The target is an acyl-CoA N-acyltransferase from Synechococcales.

Target sequence: MSELVIEYIFGQNNYSLKPFLNSFWINNISTYRQEIGVHQRKEKGVGVNSRSPSLLSRKPAATIRDRSGELVGVVFVELRSLFAELNLGTHAYFQRMYIIDSFRNASLAYRLNQTFLEGFVPAKRPRDHRANNLIVEISNPRLQNSYIRKYLNRLGFRMLGTNTLNEEIWHLALDSTYNM

Starting minibinder: MDYEEYFKNEKGLKEFKELLKKVSLDDKEDILRVYKAAERAFSKTKDPKTKYKLEEFMELLDFLYSNNK

Predicted complex (target, then binder):
């Protein structure tokens, strides 16, 4: 396996990375949409626990790149308004991860997730102050197991429950990024 | 350029995606212009296959927009 570089990028200037980010989505958007079940989500109602994202809600947050600089995986966050019934404030970040199938394995997913959290949770770069929680939706039934639940618990996530799509919904309380 | 003309059917969308591999949409204003044209084409299109491809294309444009500051 070629050496891979994992990098936290949330909130940074993406000038040099932008062509690689753009190419990644041009090449992978169809497969990504198939894997996350876009059709099923539209039938069941996107954002059962939150409003649908706006055009400007997404931000790339961490990447995996090969030696040529091409992306093989990404974490991005979606800033979304929350329904008041959740009592989690007005907004939250939703964490999304996608690694192309040919590179996908538990070790790499773990490393990408750790790199993202180690930068995002302590707010190495400022987050939107309205978002007091990071939310993860676990839709893959193979990830709905005791190992993954213990891992999420160890990171400080707590389960809210399941939504109408049978996704496990986990949240992590985020400290304010405002410094006096 | 008349972006909406590309977006009338699957063939035009495929041609435009191939163009994006050669000519980058680097400017937020250009991406937004293309997105609005895709929205207009979506509202006019009755073919379900083309509607699905337009939704996919609009999500692609959202990602491209998101890759800007």

Every structure and binding outcome here is a computational prediction, not a measurement.

## Mutant 1

Q: Changing the binder's leucine 60 to glutamate: good idea or bad idea for binding?

A: Bad idea; predicted binding drops far below the starting design, our reference. Leu60, in helix 4, rests on the target's Trp25, Ile26 and Ile29. Glutamate loses Trp25 and probably pays for bringing charge into this oily patch.

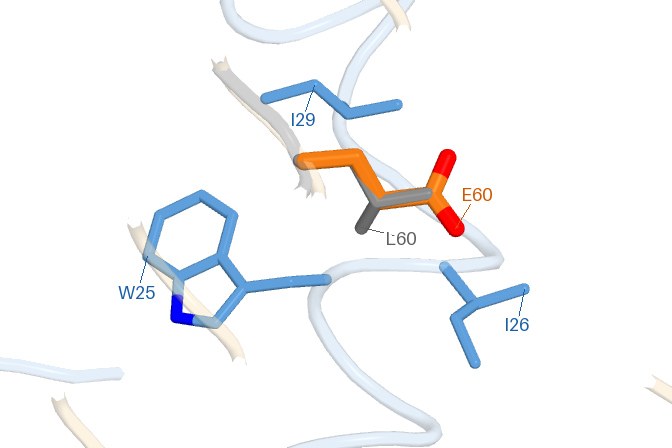
Leucine 60 to glutamate (old side chain gray, new orange), with target Trp25, Ile26 and Ile29 in blue. Only one of the repeated predictions is pictured each time, with dashes for its possible hydrogen bonds; the discussion ignores those that don't recur across predictions.

## Mutant 2

Q: Is aspartate 62 to glutamate, with phenylalanine 63 to methionine, positive, negative or null for affinity?

A: Null, the prediction says. Glu62 preserves the salt bridge to target Arg58. Met63 loses target Tyr32 but still reaches Trp25, Ile29, Arg58 and Phe76, perhaps because it is long and flexible. The reference stays.

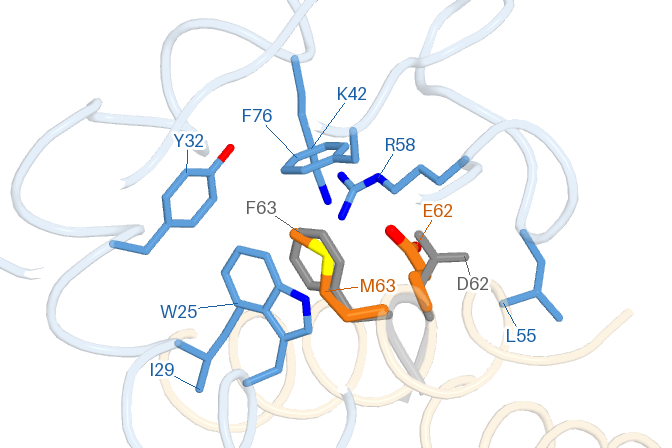
Aspartate 62 to glutamate and phenylalanine 63 to methionine, near target Trp25, Arg58 and Phe76.

## Mutant 3

Q: How would lysine 21 to isoleucine, plus aspartate 26 to threonine, change engagement with the target?

A: Predicted engagement weakens. Ile21 still touches target Ile26, but in the binder's loop, Thr26 lacks aspartate's charge and its backbone hydrogen bond with target Lys18. Either substitution could be responsible.

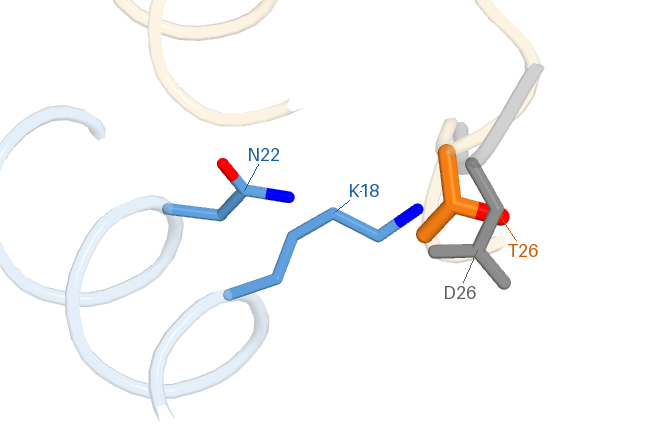
Aspartate 26 to threonine, near target Lys18 and Asn22.

## Mutant 4

Q: What verdict would you give phenylalanine 63 to tryptophan?

A: Unfavourable; modelled binding goes down. The larger ring keeps target Trp25, Arg58 and Phe76 but loses Ile29 and Tyr32, suggesting a poorer fit to the pocket.

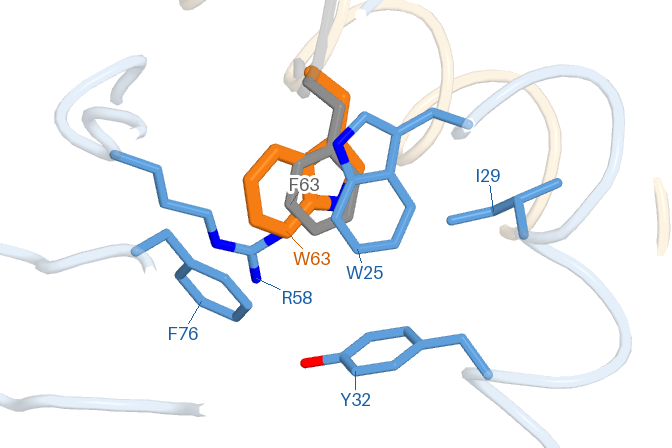
Phenylalanine 63 to tryptophan, among target Trp25, Ile29, Tyr32 and Phe76.

## Mutant 5

Q: Does asparagine 67 to glutamate gain or lose affinity?

A: It loses predicted affinity. Asn67 touches target Leu21 and hydrogen-bonds to Asn22. Glutamate trades both for a backbone hydrogen bond with target Lys59, and neighbouring binder Asn68 loses its bond to target Lys18.

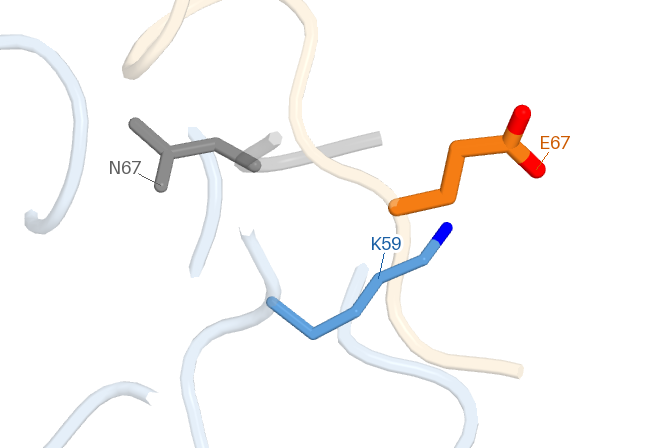
Asparagine 67 to glutamate near target Lys59, with the old binder laid onto the new pose.

## Mutant 6

Q: Would leucine 20 to tyrosine, glutamate 56 to alanine, glutamate 59 to methionine and lysine 69 to isoleucine together beat the reference?

A: Probably not; predicted binding falls far short. Ala56 loses the hydrogen bond to target Ser30, and Met59 cannot form salt bridges with target Arg33 and Arg58. Tyr20 and Ile69 make little contact. Losing the acids is a plausible cause, though not an isolated one.

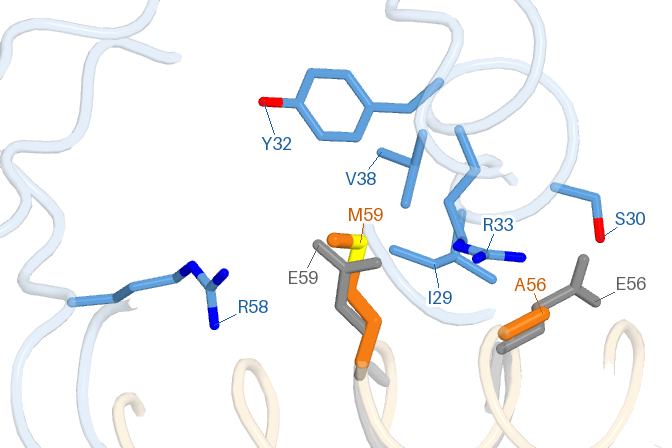
Glutamate 56 to alanine and glutamate 59 to methionine, near target Ser30, Arg33 and Arg58.

## Mutant 7

Q: Serine 66 to glycine: good idea or bad idea?

A: Good idea; predicted affinity rises, making this the new reference. Ser66, late in helix 4, hydrogen-bonds to the backbone of target Arg58, whereas glycine only grazes target Arg58, Lys59 and Pro60. The contacts don't explain the gain.

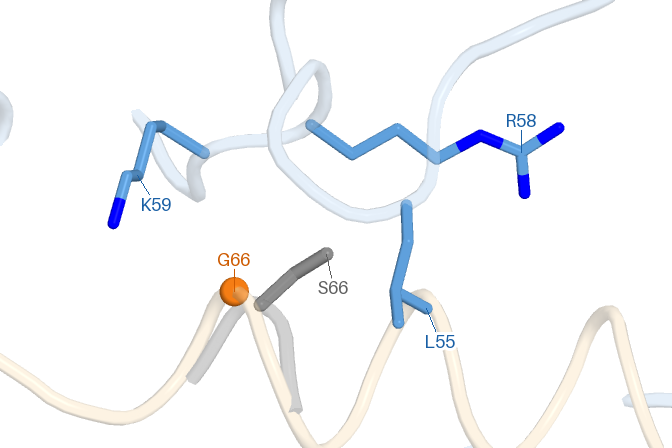
Serine 66 to glycine, near target Leu55, Arg58 and Lys59.

## Mutant 8

Q: How would you rate glutamate 56 to alanine with phenylalanine 63 to methionine?

A: Strongly negative for predicted affinity, with no reliable binding arrangement emerging. Met63 was tolerated in mutant 2, so suspicion falls on losing Glu56's hold on target Ile29, Ser30 and Arg33. The backgrounds differ, though, and the two losses may compound.

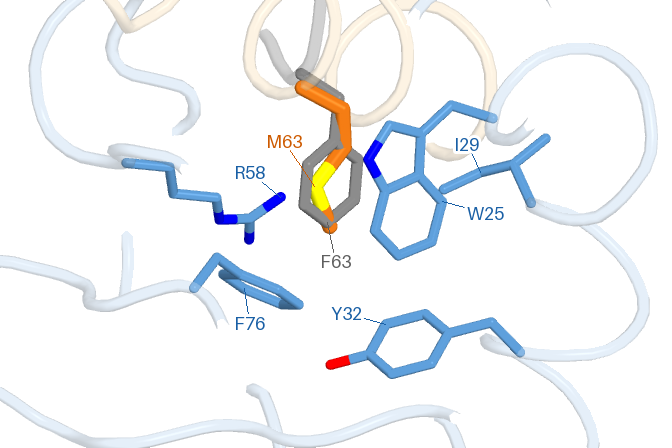
Phenylalanine 63 to methionine, with target Trp25, Ile29, Tyr32 and Phe76.

## Mutant 9

Q: How would phenylalanine 63 to valine change engagement?

A: It weakens sharply in the model. Valine keeps target Trp25 and Arg58 but loses Ile29, Tyr32 and Phe76. Though hydrophobic, it seems too short to fill the pocket.

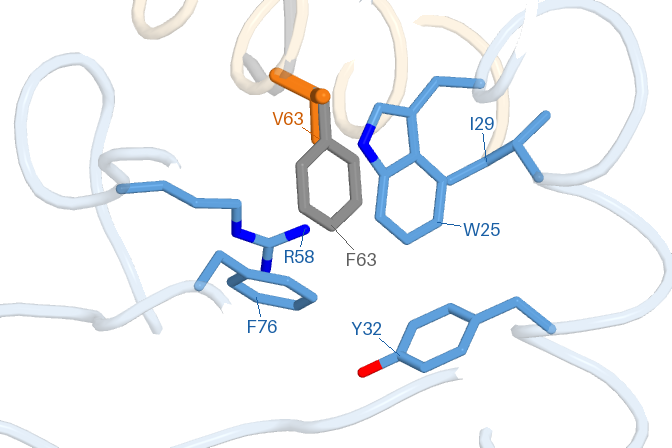
Phenylalanine 63 to valine, among target Trp25, Ile29, Tyr32 and Phe76.

## Mutant 10

Q: What is the verdict on tyrosine 35 to histidine, glutamate 59 to glutamine, phenylalanine 63 to aspartate and leucine 64 to valine?

A: Very unfavourable; predicted binding plunges, and the binder's placement becomes uncertain. Removing the charge that pairs with target Arg33 and Arg58 could hurt, as could putting an acid in the hydrophobic pocket. No single substitution can be blamed.

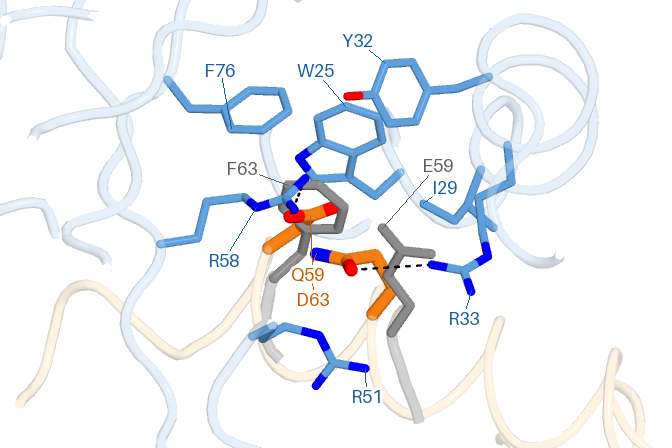
Glutamate 59 to glutamine and phenylalanine 63 to aspartate, with target Trp25, Arg33, Arg58 and Phe76.

## Mutant 11

Q: Does combining tyrosine 6 to phenylalanine, tyrosine 35 to glutamate, aspartate 62 to glutamate and lysine 69 to glutamine gain or lose affinity?

A: It gains predicted affinity and becomes the reference. Phe6, lacking tyrosine's hydroxyl, brings helix 1 a new contact with target Ile29. Glu35 still touches target Leu55, Glu62 keeps the salt bridge to target Arg58, and Gln69 makes only glancing contact. The credit belongs to the set.

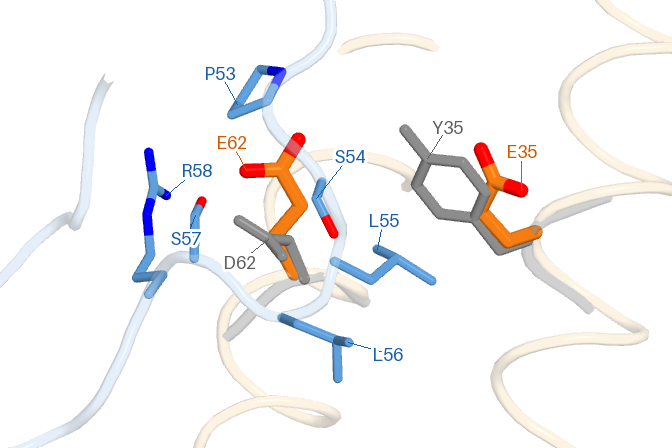
Tyrosine 35 to glutamate and aspartate 62 to glutamate, near target Leu55 and Arg58.

## Mutant 12

Q: Would tyrosine 52 to glutamate beat the reference?

A: Probably not; predicted binding is about even, so the reference stays. Both side chains merely brush target Arg33 from helix 4, so there is apparently little to lose.

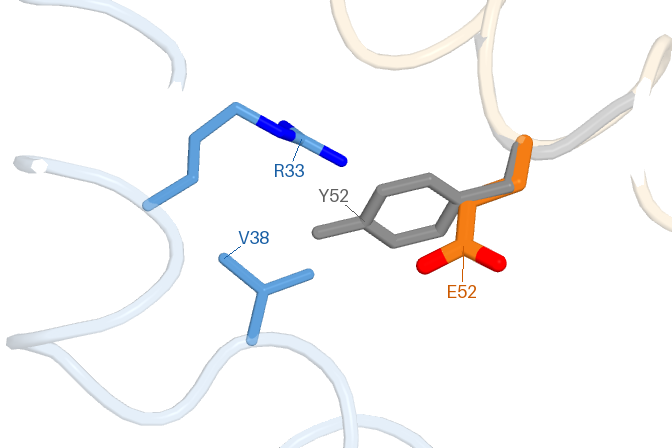
Tyrosine 52 to glutamate, near target Arg33 and Val38.

## Mutant 13

Q: Leucine 32 to tyrosine with glutamate 59 to isoleucine: good idea or bad idea?

A: Bad idea; computed affinity drops steeply. The binder's Tyr32 makes fuller contact with target Leu55, but Ile59 forfeits the salt bridges to target Arg33 and Arg58, the likelier cause. Binder Glu55 also loses its bridge to target Lys42.

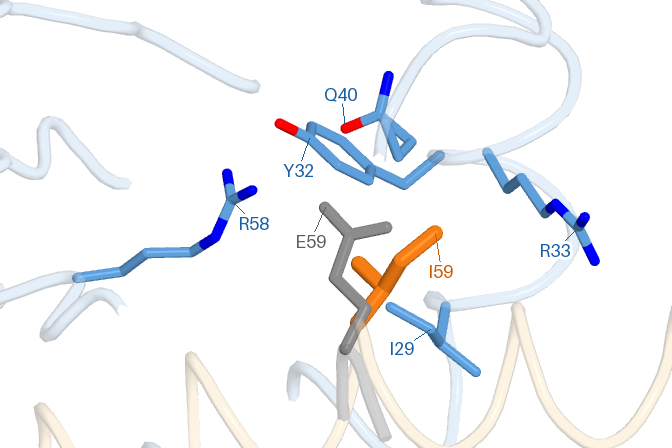
Glutamate 59 to isoleucine, near target Ile29, Arg33 and Arg58.

## Mutant 14

Q: Is glutamate 35 to tyrosine, with phenylalanine 57 to methionine, positive, negative or null?

A: Positive for predicted affinity, and both substitutions join the reference. The restored Tyr35, in helix 3, lies against target Leu55, as glutamate did. Position 57 has no lasting target contact either way. Elsewhere, binder Lys17 and Lys21 replace Met1 and Tyr3 against target Ile26, and Lys17 hydrogen-bonds to target Ser30, so the benefit may be indirect.

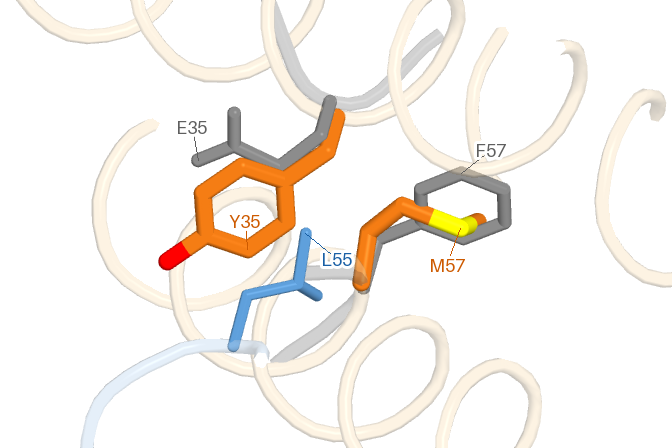
Glutamate 35 to tyrosine and phenylalanine 57 to methionine, with target Leu55.

## Mutant 15

Q: How would lysine 17 to alanine, leucine 20 to threonine, glutamate 59 to aspartate and leucine 60 to phenylalanine change engagement?

A: Predicted engagement weakens greatly. Ala17 gives up target Ile26 and Ser30, and Thr20 loses a faint touch on Ile26. Asp59 keeps both salt bridges, but neither it nor Phe60 retains target Ile29. Keeping the charge is apparently not enough when this much packing goes.

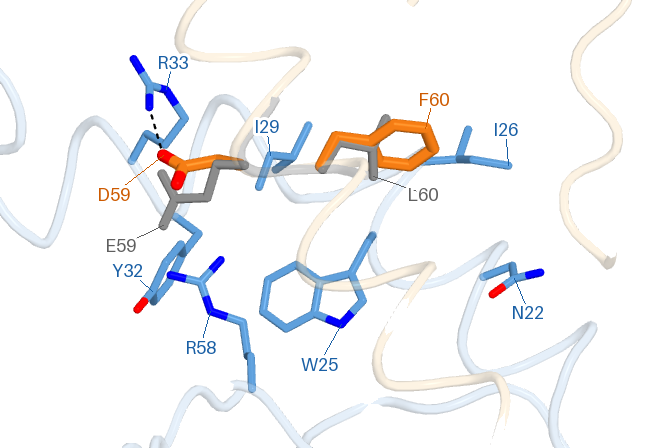
Glutamate 59 to aspartate and leucine 60 to phenylalanine, near target Trp25, Ile29, Arg33 and Arg58.

## Mutant 16

Q: What verdict does asparagine 67 to phenylalanine get?

A: Very unfavourable; modelled binding falls heavily. The ring touches target Leu17, Lys18, Leu21 and Pro60 but, like glutamate earlier, loses the hydrogen bond to target Asn22. That bond may matter more than extra packing.

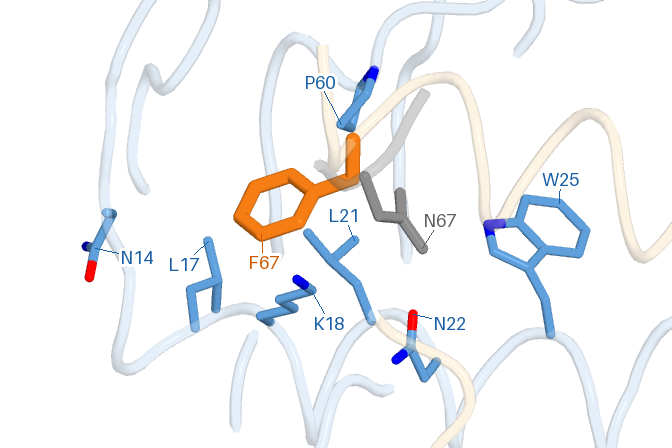
Asparagine 67 to phenylalanine, among target Leu17, Lys18, Leu21, Asn22 and Pro60.

## Mutant 17

Q: Does tyrosine 52 to glutamine, with leucine 64 to asparagine, gain or lose affinity?

A: It loses affinity in the prediction. Gln52 drops the contact Tyr52 now makes with target His39, and Asn64 scarcely reaches target Asn22, where leucine packed. Position 52 tolerated glutamate earlier, which tentatively points to position 64.

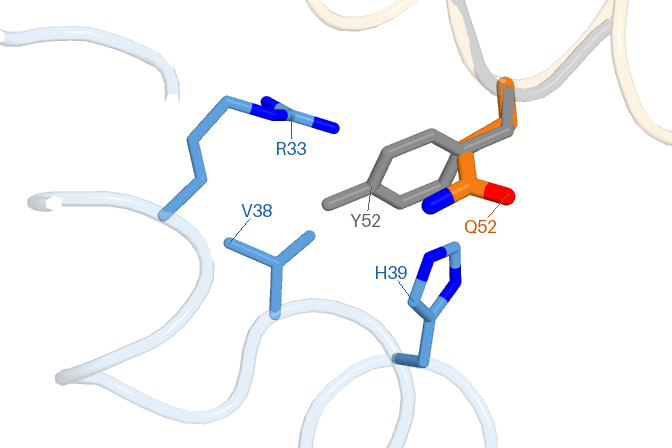
Tyrosine 52 to glutamine, near target Arg33, Val38 and His39.

## Mutant 18

Q: Would tyrosine 35 to leucine beat the reference?

A: Probably not; the two are predicted to bind about equally. Leucine also rests on target Leu55, suggesting that this contact needs no aromatic ring. The reference stays.

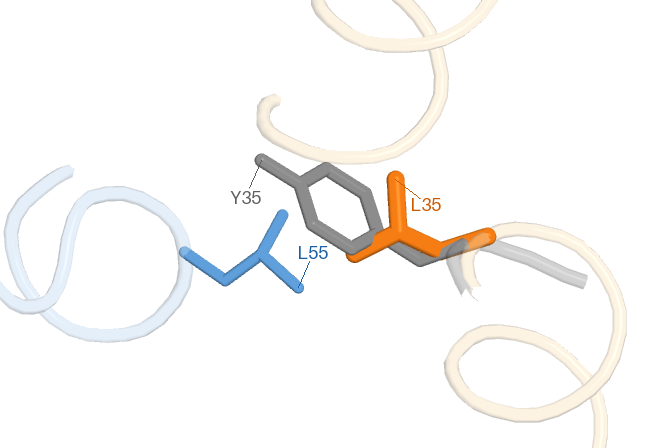
Tyrosine 35 to leucine, beside target Leu55.

## What this target wants

The best design is mutant 14, predicted to bind far better than the start. It carries Phe6, Met57, Glu62, Gly66 and Gln69.

Final minibinder: MDYEEFFKNEKGLKEFKELLKKVSLDDKEDILRVYKAAERAFSKTKDPKTKYKLEEMMELLEFLYGNNQ

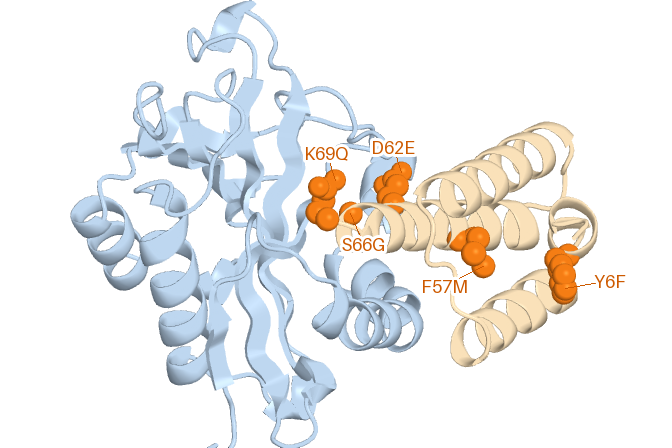
The final complex, with the target pale blue, the binder pale orange and side chains that differ from the start as orange spheres.

The predictions favour an interface carried by the binder's helix 4. At its centre, they prefer Leu60 against target Trp25, Ile26 and Ile29, and Phe63 in the pocket lined by target Trp25, Ile29, Tyr32, Arg58 and Phe76. Methionine can pass at 63 in some settings.

Around that core, they favour acids facing the target's basic residues: binder Glu56 by target Ser30 and Arg33, Glu59 between Arg33 and Arg58, and an acid at 62 by Arg58. Near the helix's end, they favour glycine at 66, and Leu64 and Asn67 against target Asn22. Binder positions 35 and 52 look more forgiving.

They argue against charge in the hydrophobic core, tryptophan or valine at 63, and glutamate or phenylalanine at 67. Stripping the charge from 56 or 59 also looks costly, though it only ever came alongside other substitutions.